# Nanobody binding to the substrate-binding domain of a LysR family regulator

## The target and its site

The target is the substrate-binding protein of a LysR family transcriptional regulator from Actinomycetes; the sequence may be one domain of it. In this family, the domain typically senses small molecules and passes the signal on to gene control.

Target sequence: MDDRGLDVSSVVWASEAVYLSIDPSRTTEPITVERLAERPLILPEARWGNADPTRRQLLERAQNAGVSLSPVVEVESPALALTLAARGVGDTVISLPLARSLGHLENLRWVSLDPPLPETFAFITRRDAHLSPATRVLMELATKHLGRLEVPPPR

The binder is a nanobody, a single antibody domain that reaches its target mainly through three loops, CDR1, CDR2 and CDR3. Residues in both chains are numbered sequentially along the sequences shown.

Starting nanobody: EVQLQASGGGLVQAGGSLRLSCAASGSTSGIRAMAWYRQSPGKERELVAKSIYGITEYADSVKGRFTISNDAAKNTVDLQMNSLKPEDTAVYYCNAELYPPGARLDDDDDVWGQGTQVTVSS

Co-folded model of the target and the binder:
Amino acid sequence: MDDRGLDVSSVVWASEAVYLSIDPSRTTEPITVERLAERPLILPEARWGNADPTRRQLLERAQNAGVSLSPVVEVESPALALTLAARGVGDTVISLPLARSLGHLENLRWVSLDPPLPETFAFITRRDAHLSPATRVLMELATKHLGRLEVPPPR
Amino acid sequence: EVQLQASGGGLVQAGGSLRLSCAASGSTSGIRAMAWYRQSPGKERELVAKSIYGITEYADSVKGRFTISNDAAKNTVDLQMNSLKPEDTAVYYCNAELYPPGARLDDDDDVWGQGTQVTVSS
């Protein structure tokens, strides 16, 4: 942490990436990458290499397992992938907090990967920087938008 | 079906410690995450700590003082609360996020335990 100029914040939120499908028979148990390779996948583009950490981690796991993930559709964003999955075009893997924040999708069902694909997020700031009030509000909004943090329990 | 039983609350002086315990029973293989929330009078219930797959998350107000830990073999999640302040006075609730087969993305699958009172005197 002390490398002369950068600080990494504590974990802002923790969750996981999950497999999503409209087909209930495909979401009865956590899914391995071997079984995922047999699904009609919709994935966000990886045109810029490291653009999507979820896709990168998924592909690394597949490579380590000796399987190839060949998406039937590549799209520009997780939001479009989720929309196409909800319409039955295929299945997808999306961060759970992001999937929930992108909309109310009654017919999509989900399971964890096997093993799980955990995700954590933290902010990286310059050690000497004074965070403006606007920057602090933006960090708070990002945290609340992506997670179930501070969600009131049902009454 | 999953049921949660919370215990360990009580009265403690500021600077003291308490350990809360939550035991899950029933069809516990579907539990994805376990968490502690708290609610003070007149306020909304807030997340205190959450554990998912060995990754932990804490509210800013308790970081460094509280520790969540789970024992998957015993289906328990504990909250060790150190350096307690009067502001920590609240009813504490255990929560489990479930993953039943066929869960919909918009399902409300949480299970809640009964609250346990923690009171920190000055």
């Amino acid at each position: 942490m002390d490398d002369r100029g950068l600080d990494v914040s504590s974990v802002v939120w923790a969750s996981e990436a999950v497999y999503l499908s409209i087909d209930p028979s495909r979401t009865t148990e956590p899914i391995t990458v071997e079984r995922l390779a047999e699904r009609p996948l919709i994935l966000p583009e990886a045109r810029w290499g490291n653009a999507d950490p979820t896709r990168r981690q998924l592909l690394e796991r597949a490579q380590n397992a000796g399987v190839s993930l060949s998406p039937v559709v590549e799209v520009e964003s997780p939001a479009l992938a989720l929309t196409l999955a909800a319409r039955g075009v295929g299945d997808t893997v999306i961060s759970l907090p992001l999937a929930r924040s992108l909309g109310h999708l009654e017919n999509l069902r989900w399971v964890s990967l096997d093993p799980p694909l955990p995700e954590t997020f933290a902010f990286i700031t310059r050690r000497d920087a004074h965070l403006s009030p606007a920057t602090r509000v933006l960090m708070e909004l990002a945290t609340k938008h992506l997670g179930r943090l501070e969600v009131p329990p049902p009454r | 079906e999953v049921q949660l039983q919370a215990s360990g609350g009580g009265l403690v002086q500021a600077g003291g410690s308490l350990r809360l315990s939550c035991a899950a029973s029933g069809s516990t293989s579907g539990i994805r995450a376990m968490a502690w929330y708290r609610q003070s009078p007149g306020k909304e219930r807030e997340l205190v700590a959450k554990s998912i797959y060995g990754i932990t998350e804490y509210a800013d107000s308790v970081k460094g003082r509280f520790t969540i830990s789970n024992d998957a073999a015993k289906n328990t999640v504990d909250l060790q609360m150190n350096s307690l302040k009067p502001e920590d006075t609240a009813v504490y609730y255990c929560n489990a996020e479930l993953y039943p087969p066929g869960a919909r993305l918009d399902d409300d699958d949480d299970v809640w335990g009964q609250g346990t009172q923690v009171t920190v005197s000055s």

The structures and the binding outcomes on this page are all computational predictions, not measurements, and only experiments could confirm them. "The template" means the best design so far, which at first is the starting nanobody.

The modelled site is mixed. Target strand residues W13 and A14 lead into S15 and E16, with prolines P116 and P118 nearby. The site also includes R109 and W110, and a greasy patch around L20, A99 and L108, with R100 at its side. In the starting nanobody, CDR2 covers the first region, R32 of CDR1 reaches E16, and CDR3 lies along R109 and W110 with its L105 in the greasy patch.

## The CDR3 tip and the floor of CDR2

The first mutant carries L to E at position 105, near the tip of CDR3. In the template, L105 packs against target residues L20, A99, R100, L105, L108 and W110, and its backbone pairs with that of target L108. Following this substitution, the target is expected to be bound far worse than by the template, which stays as it is. The model gives no reliable placement for E105. A likely reason is that a charged carboxylate is costly to bury among leucines and alanine, even with R100 close by.

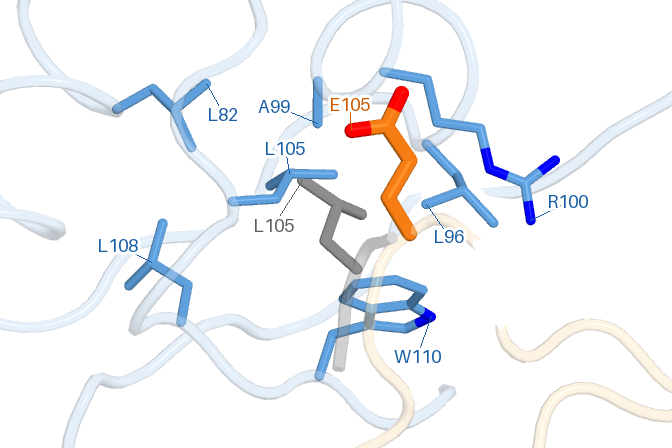
L to E at position 105, with the old side chain in gray, the new one in orange and target residues including L105, L108 and W110 in blue. Dashes in these pictures mark polar contacts in a single prediction; only those that persist from model to model count as bonds in the text.

The next mutant combines I to V at position 55 in CDR2 with G to V at position 102 in CDR3. I55 packs on target A14, P118 and T120. G102 has no side chain and works through its backbone, which pairs with target T27 and hydrogen-bonds to R109. If the template is edited this way, it is predicted to bind the target far less strongly, so neither change is kept. Neither valine is placed with confidence. The first substitution trims a side chain and the second adds a branched one where there was none, but the pair cannot show which matters more.

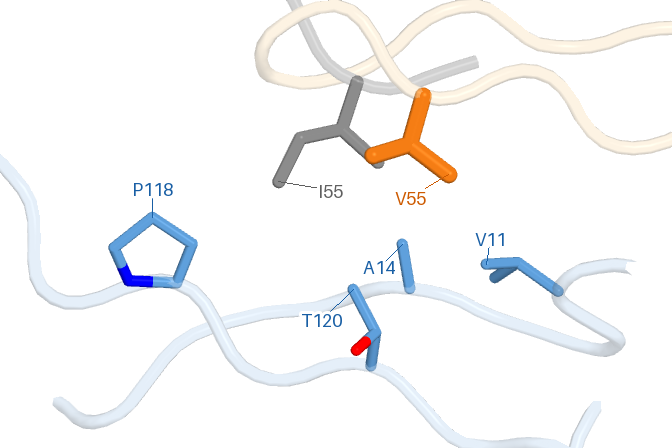
I to V at position 55, shown with target residues V11, A14, P118 and T120.

Position 105 comes up again, this time as L to R. The template still has the leucine, with the same packing in the greasy patch and the same backbone pairing to target L108. In our computational screen, L to R at position 105 is predicted to weaken binding severely, and the template keeps its leucine. R105 has no dependable position in the model. Arginine is long and positively charged, so the inference that fits both mutants at this position is that the patch accepts a greasy side chain and resists a charge of either sign.

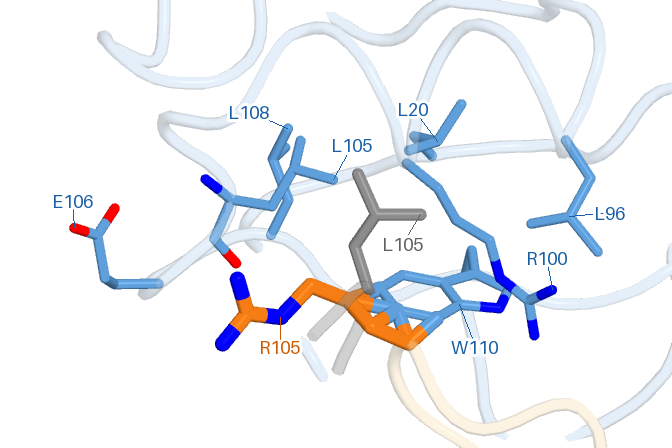
L to R at position 105, shown with target residues including L20, R100, L105 and L108.

Another mutant changes G to P at position 102. The glycine's contacts are those already described, all through the backbone: pairing with target T27 and a hydrogen bond to R109. Following this substitution, the target is predicted to be bound much worse than by the template, which remains unchanged. The model cannot settle on a pose for P102. Proline's ring restricts the backbone, which probably suits a residue that does all its work through the backbone poorly.

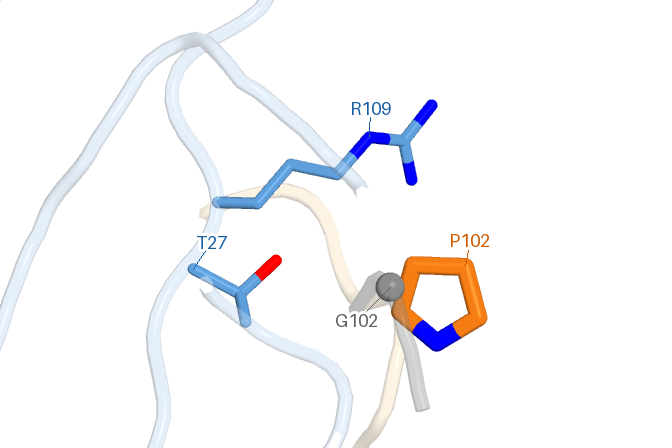
G to P at position 102, shown with target residues T27 and R109.

## The CDR3 strand and the aromatic of CDR2

The next mutant pairs A to D at position 103 with D to N at position 106, both in CDR3. A103 pairs its backbone with that of target W110, while its small side chain adds no listed contact. D106 opens a run of five aspartates and only grazes target L105 and E106. With both substitutions, the binder is predicted to bind the target far less strongly, and the template is retained. Neither new residue has a trustworthy modelled pose, so the contacts do not explain the loss or assign it to one of the two.

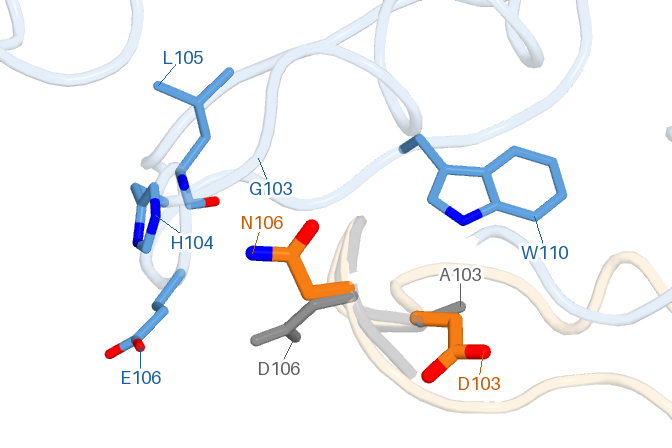
A to D at position 103 and D to N at position 106, shown with target residues including L105, E106 and W110.

Y to A at position 53 and A to Y at position 103 come together in the following mutant. Y53, in CDR2, packs on target E16 and P116; A103 contributes the backbone pairing with W110. In our computational screen, this combination is predicted to weaken binding drastically, and the template again stands. No confident placement emerges for either residue. One substitution removes an aromatic ring and the other inserts one, so the cause may lie with either or both.

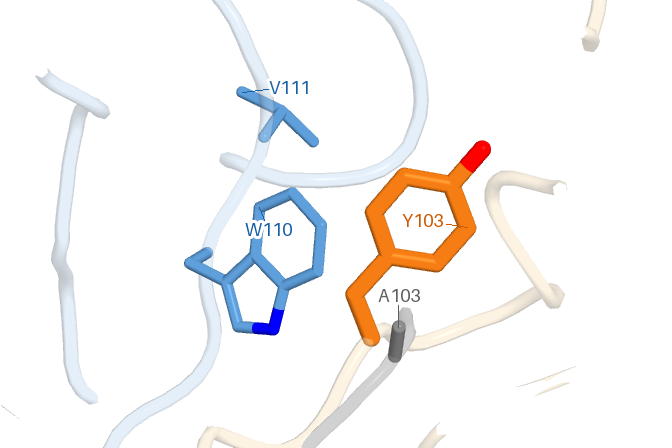
A to Y at position 103, shown with target residues W110 and V111.

The same two positions change differently in the next mutant: Y to F at position 53 and A to K at position 103. The template contacts are as before, the tyrosine on target E16 and P116 and the alanine backbone paired with W110. Following the two substitutions, the target is predicted to be bound better than by the template, so both are carried forward. F53 packs on S15, E16, P116 and P118, and K103 keeps the backbone pairing. Elsewhere, the side chain of R104 gains a hydrogen bond to the backbone of target E106, while I52 loses its contact with S15, and I55 its contacts with P118 and T120. A ring without a hydroxyl plausibly suits the prolines, though the lysine may share the credit.

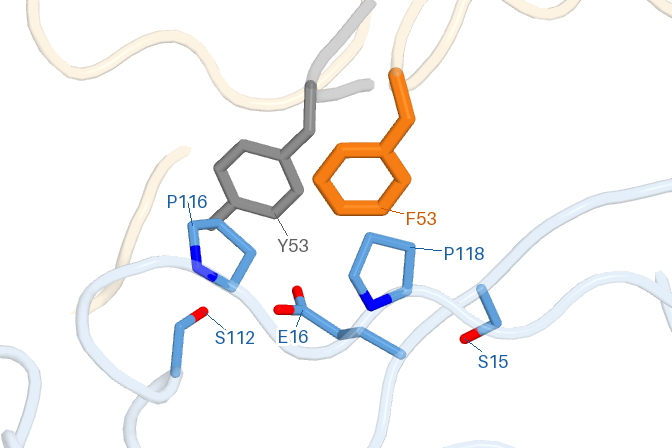
Y to F at position 53, shown with target residues S15, E16, S112, P116 and P118.

## CDR2 beside the stem of CDR3

With F53 and K103 now in the template, the next mutant has I to L at position 55 and P to S at position 101. I55 now packs on target A14 alone, and P101 sits loosely near T27 and T28. If the template is edited with this pair, it is expected to bind less strongly, and neither substitution is kept. L55 still packs on A14, and S101 stays close to the two threonines. R32 gains packing on W110 and Y99 on P30, but R104 loses its hydrogen bond to E106 and W112 its contact with V151. These mixed shifts do not clearly account for the result, nor do they separate the two edits.

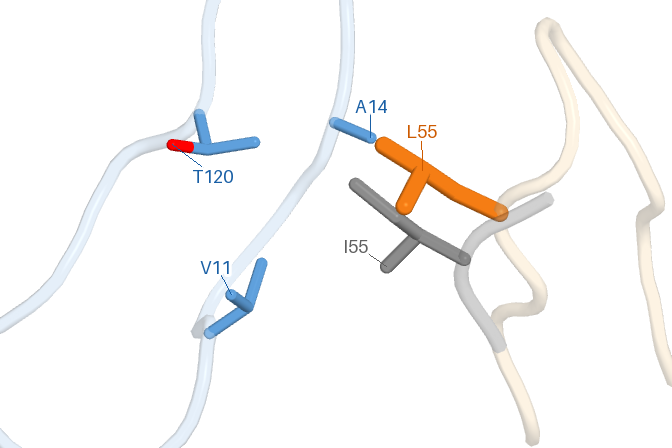
I to L at position 55, shown with target residues V11, A14 and T120.

I to F at position 52 is a single substitution in CDR2. I52 packs on target A14, as I55 does. In our computational screen, I to F at position 52 is predicted to weaken binding greatly, so the isoleucine stays. F52 finds no secure place in the model. The likeliest reason is size: the ring is bulkier than the side chain it replaces, and there may be no room for it beside A14.

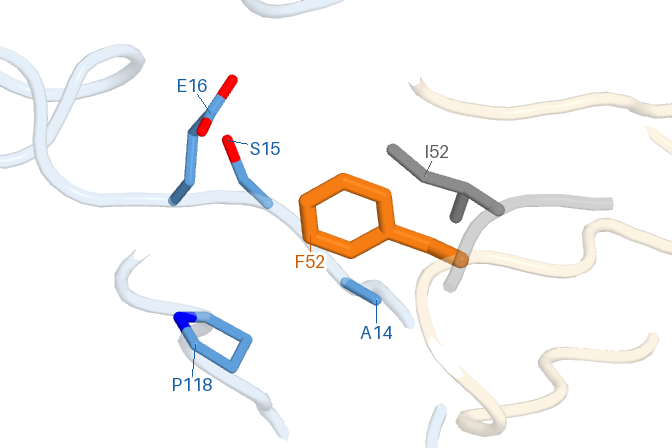
I to F at position 52, shown with target residues A14, S15, E16 and P118.

G to L at position 102 returns to the glycine of CDR3, whose backbone still pairs with target T27 and hydrogen-bonds to R109. Following this substitution, the target is predicted to be bound far worse than by the template, which is left as it was. L102 is not placed with any confidence. Here no second edit clouds the picture, and the probable reason is that a large side chain crowds a spot where the template has none.

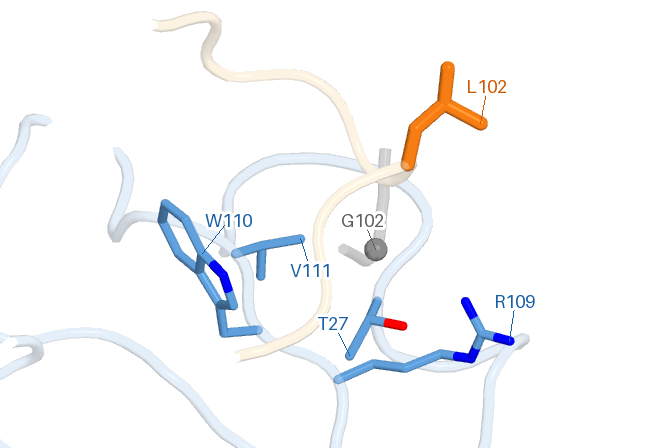
G to L at position 102, with the variant laid onto the earlier design's pose beside target residues T27, R109, W110 and V111.

The next mutant joins Y to F at position 99 with G to D at position 102. Y99 packs on target S112, and G102 makes its usual two backbone contacts. With both in place, the binder is predicted to bind the target less strongly, and the template does not change. F99 still packs on S112. D102 keeps the backbone hydrogen bond to R109 and adds a salt bridge with it, but the pairing with T27 is gone. W112 also gains a contact with P154. The new salt bridge perhaps fails to repay the lost pairing, although the change at position 99 may contribute.

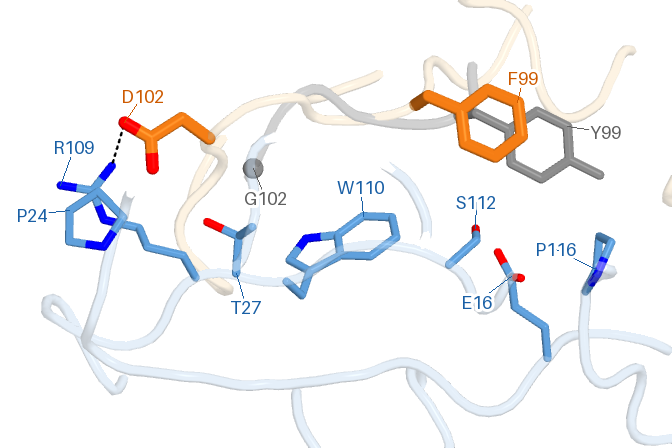
G to D at position 102 and Y to F at position 99, shown with target residues including T27, R109 and S112.

## The edge of CDR2, the CDR1 arginine and the aspartate run

At the far end of CDR2, the next mutant has E to I at position 57. E57 packs on target W13, and its side chain hydrogen-bonds to the backbone of A14. In our computational screen, E to I at position 57 is predicted to strengthen binding, and I57 joins the template. The isoleucine packs on both W13 and A14. L47 and K50 now also touch W13, and K63 hydrogen-bonds to target S10, while R104 loses its hydrogen bond to E106. A greasy side chain seems a better partner than a charged one for the tryptophan and alanine here, enough to outweigh the lost hydrogen bonds.

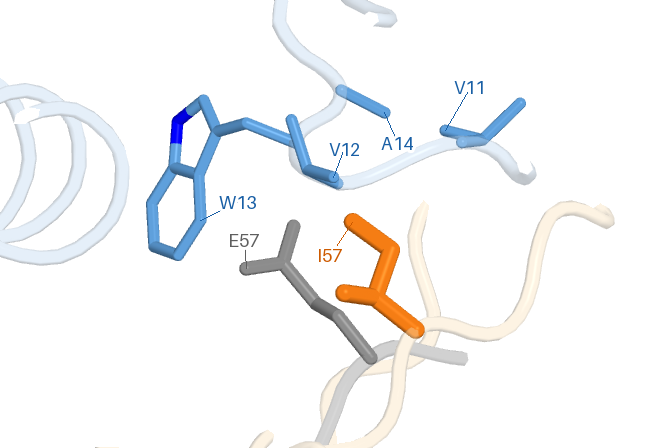
E to I at position 57, shown with target residues V11, V12, W13 and A14.

In CDR1, the next mutant changes R to H at position 32. R32 packs on target E16 and forms salt bridges with both E16 and E150. Following this substitution, the target is predicted to be bound worse than by the template, so the arginine is kept. H32 still packs on E16 and hydrogen-bonds to it, but no longer reaches E150, and K103 now lies near the like-charged R100 of the target. Histidine is shorter than arginine and often uncharged, which probably makes it a weaker partner for two acids.

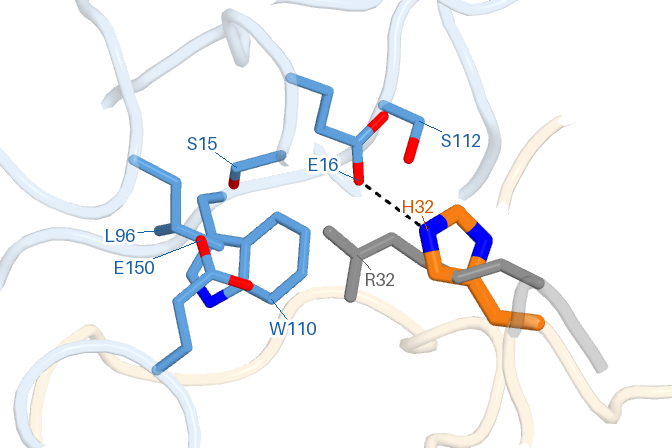
R to H at position 32, shown with target residues including E16, W110 and E150.

R to G at position 32 appears next, together with D to N at position 110. The arginine has the same salt bridges to target E16 and E150, and D110, the last of the five aspartates, lies loosely against V151. If the template is edited in both places, it is predicted to bind far less strongly, and it stays unaltered. Neither new residue has a believable pose. Glycine has no side chain to answer the two acids, which fits the loss, but the part played by N110 is unknown.

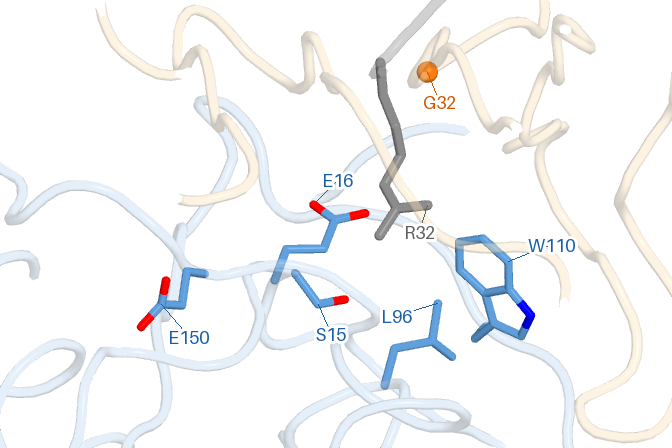
R to G at position 32, shown with target residues S15, E16, L96, W110 and E150.

Another mutant has D to G at position 106, at the start of the aspartate run. D106 pairs its backbone with that of target L105 and packs on that residue, but its negative charge sits close to target E106. In our computational screen, D to G at position 106 is predicted to strengthen binding, and the glycine enters the template. G106 keeps the backbone pairing. R32 now packs on W110 rather than E16, and K50 gains a side-chain hydrogen bond to the backbone of A14. Relief from repulsion between two acids is the simplest explanation.

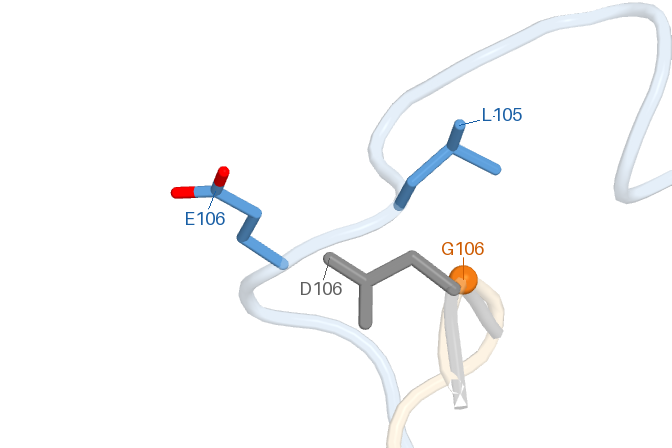
D to G at position 106, shown with target residues L105 and E106.

## The best design

The best design is this last mutant, which carries Y to F at position 53, A to K at position 103, E to I at position 57 and D to G at position 106. It is predicted to bind far better than the starting nanobody, though its modelled interface earns only moderate confidence.

Best nanobody: EVQLQASGGGLVQAGGSLRLSCAASGSTSGIRAMAWYRQSPGKERELVAKSIFGITIYADSVKGRFTISNDAAKNTVDLQMNSLKPEDTAVYYCNAELYPPGKRLGDDDDVWGQGTQVTVSS

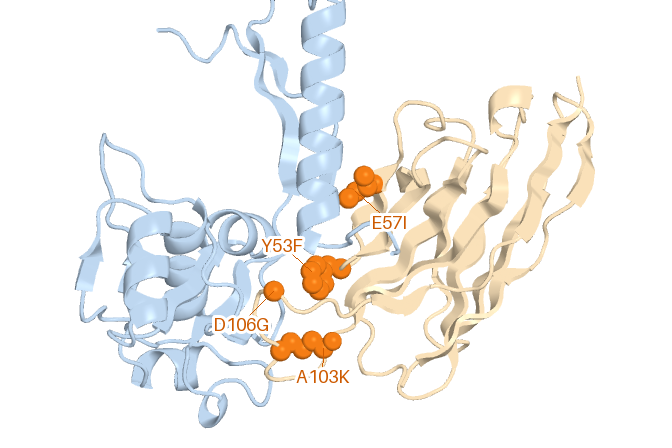
The whole complex, with the target in pale blue, the binder in pale orange and the side chains that differ from the starting nanobody as orange spheres.

## What this target wants from a binder

The predictions favor a greasy side chain at binder position 105, set among target L20, A99 and L108; both charged replacements fare far worse. They favor glycine at position 102, where the backbone serves target T27 and R109. Every replacement tried there lowers the prediction, though valine and aspartate were each tested alongside another change.

In CDR2, isoleucine at position 52 suits target A14 better than a bulky phenylalanine does, and isoleucine at position 57 suits W13 and A14 better than glutamate. Isoleucine at position 55 is the safer choice, but both alternatives came with a second edit. Phenylalanine at position 53 faces E16, P116 and P118 and looks favorable, with its credit shared with lysine at position 103. That lysine keeps the backbone pairing with W110; aspartate and tyrosine there appear only in poor combinations.

Arginine at position 32 is worth keeping for its reach to the target acids E16 and E150. Near target E106, the predictions favor avoiding a negative charge at position 106, where glycine retains the backbone pairing with target L105. Overall, this site calls for compact greasy side chains over W13 and A14, a greasy anchor at the tip of CDR3, a positive charge facing the acids, and an undisturbed CDR3 backbone.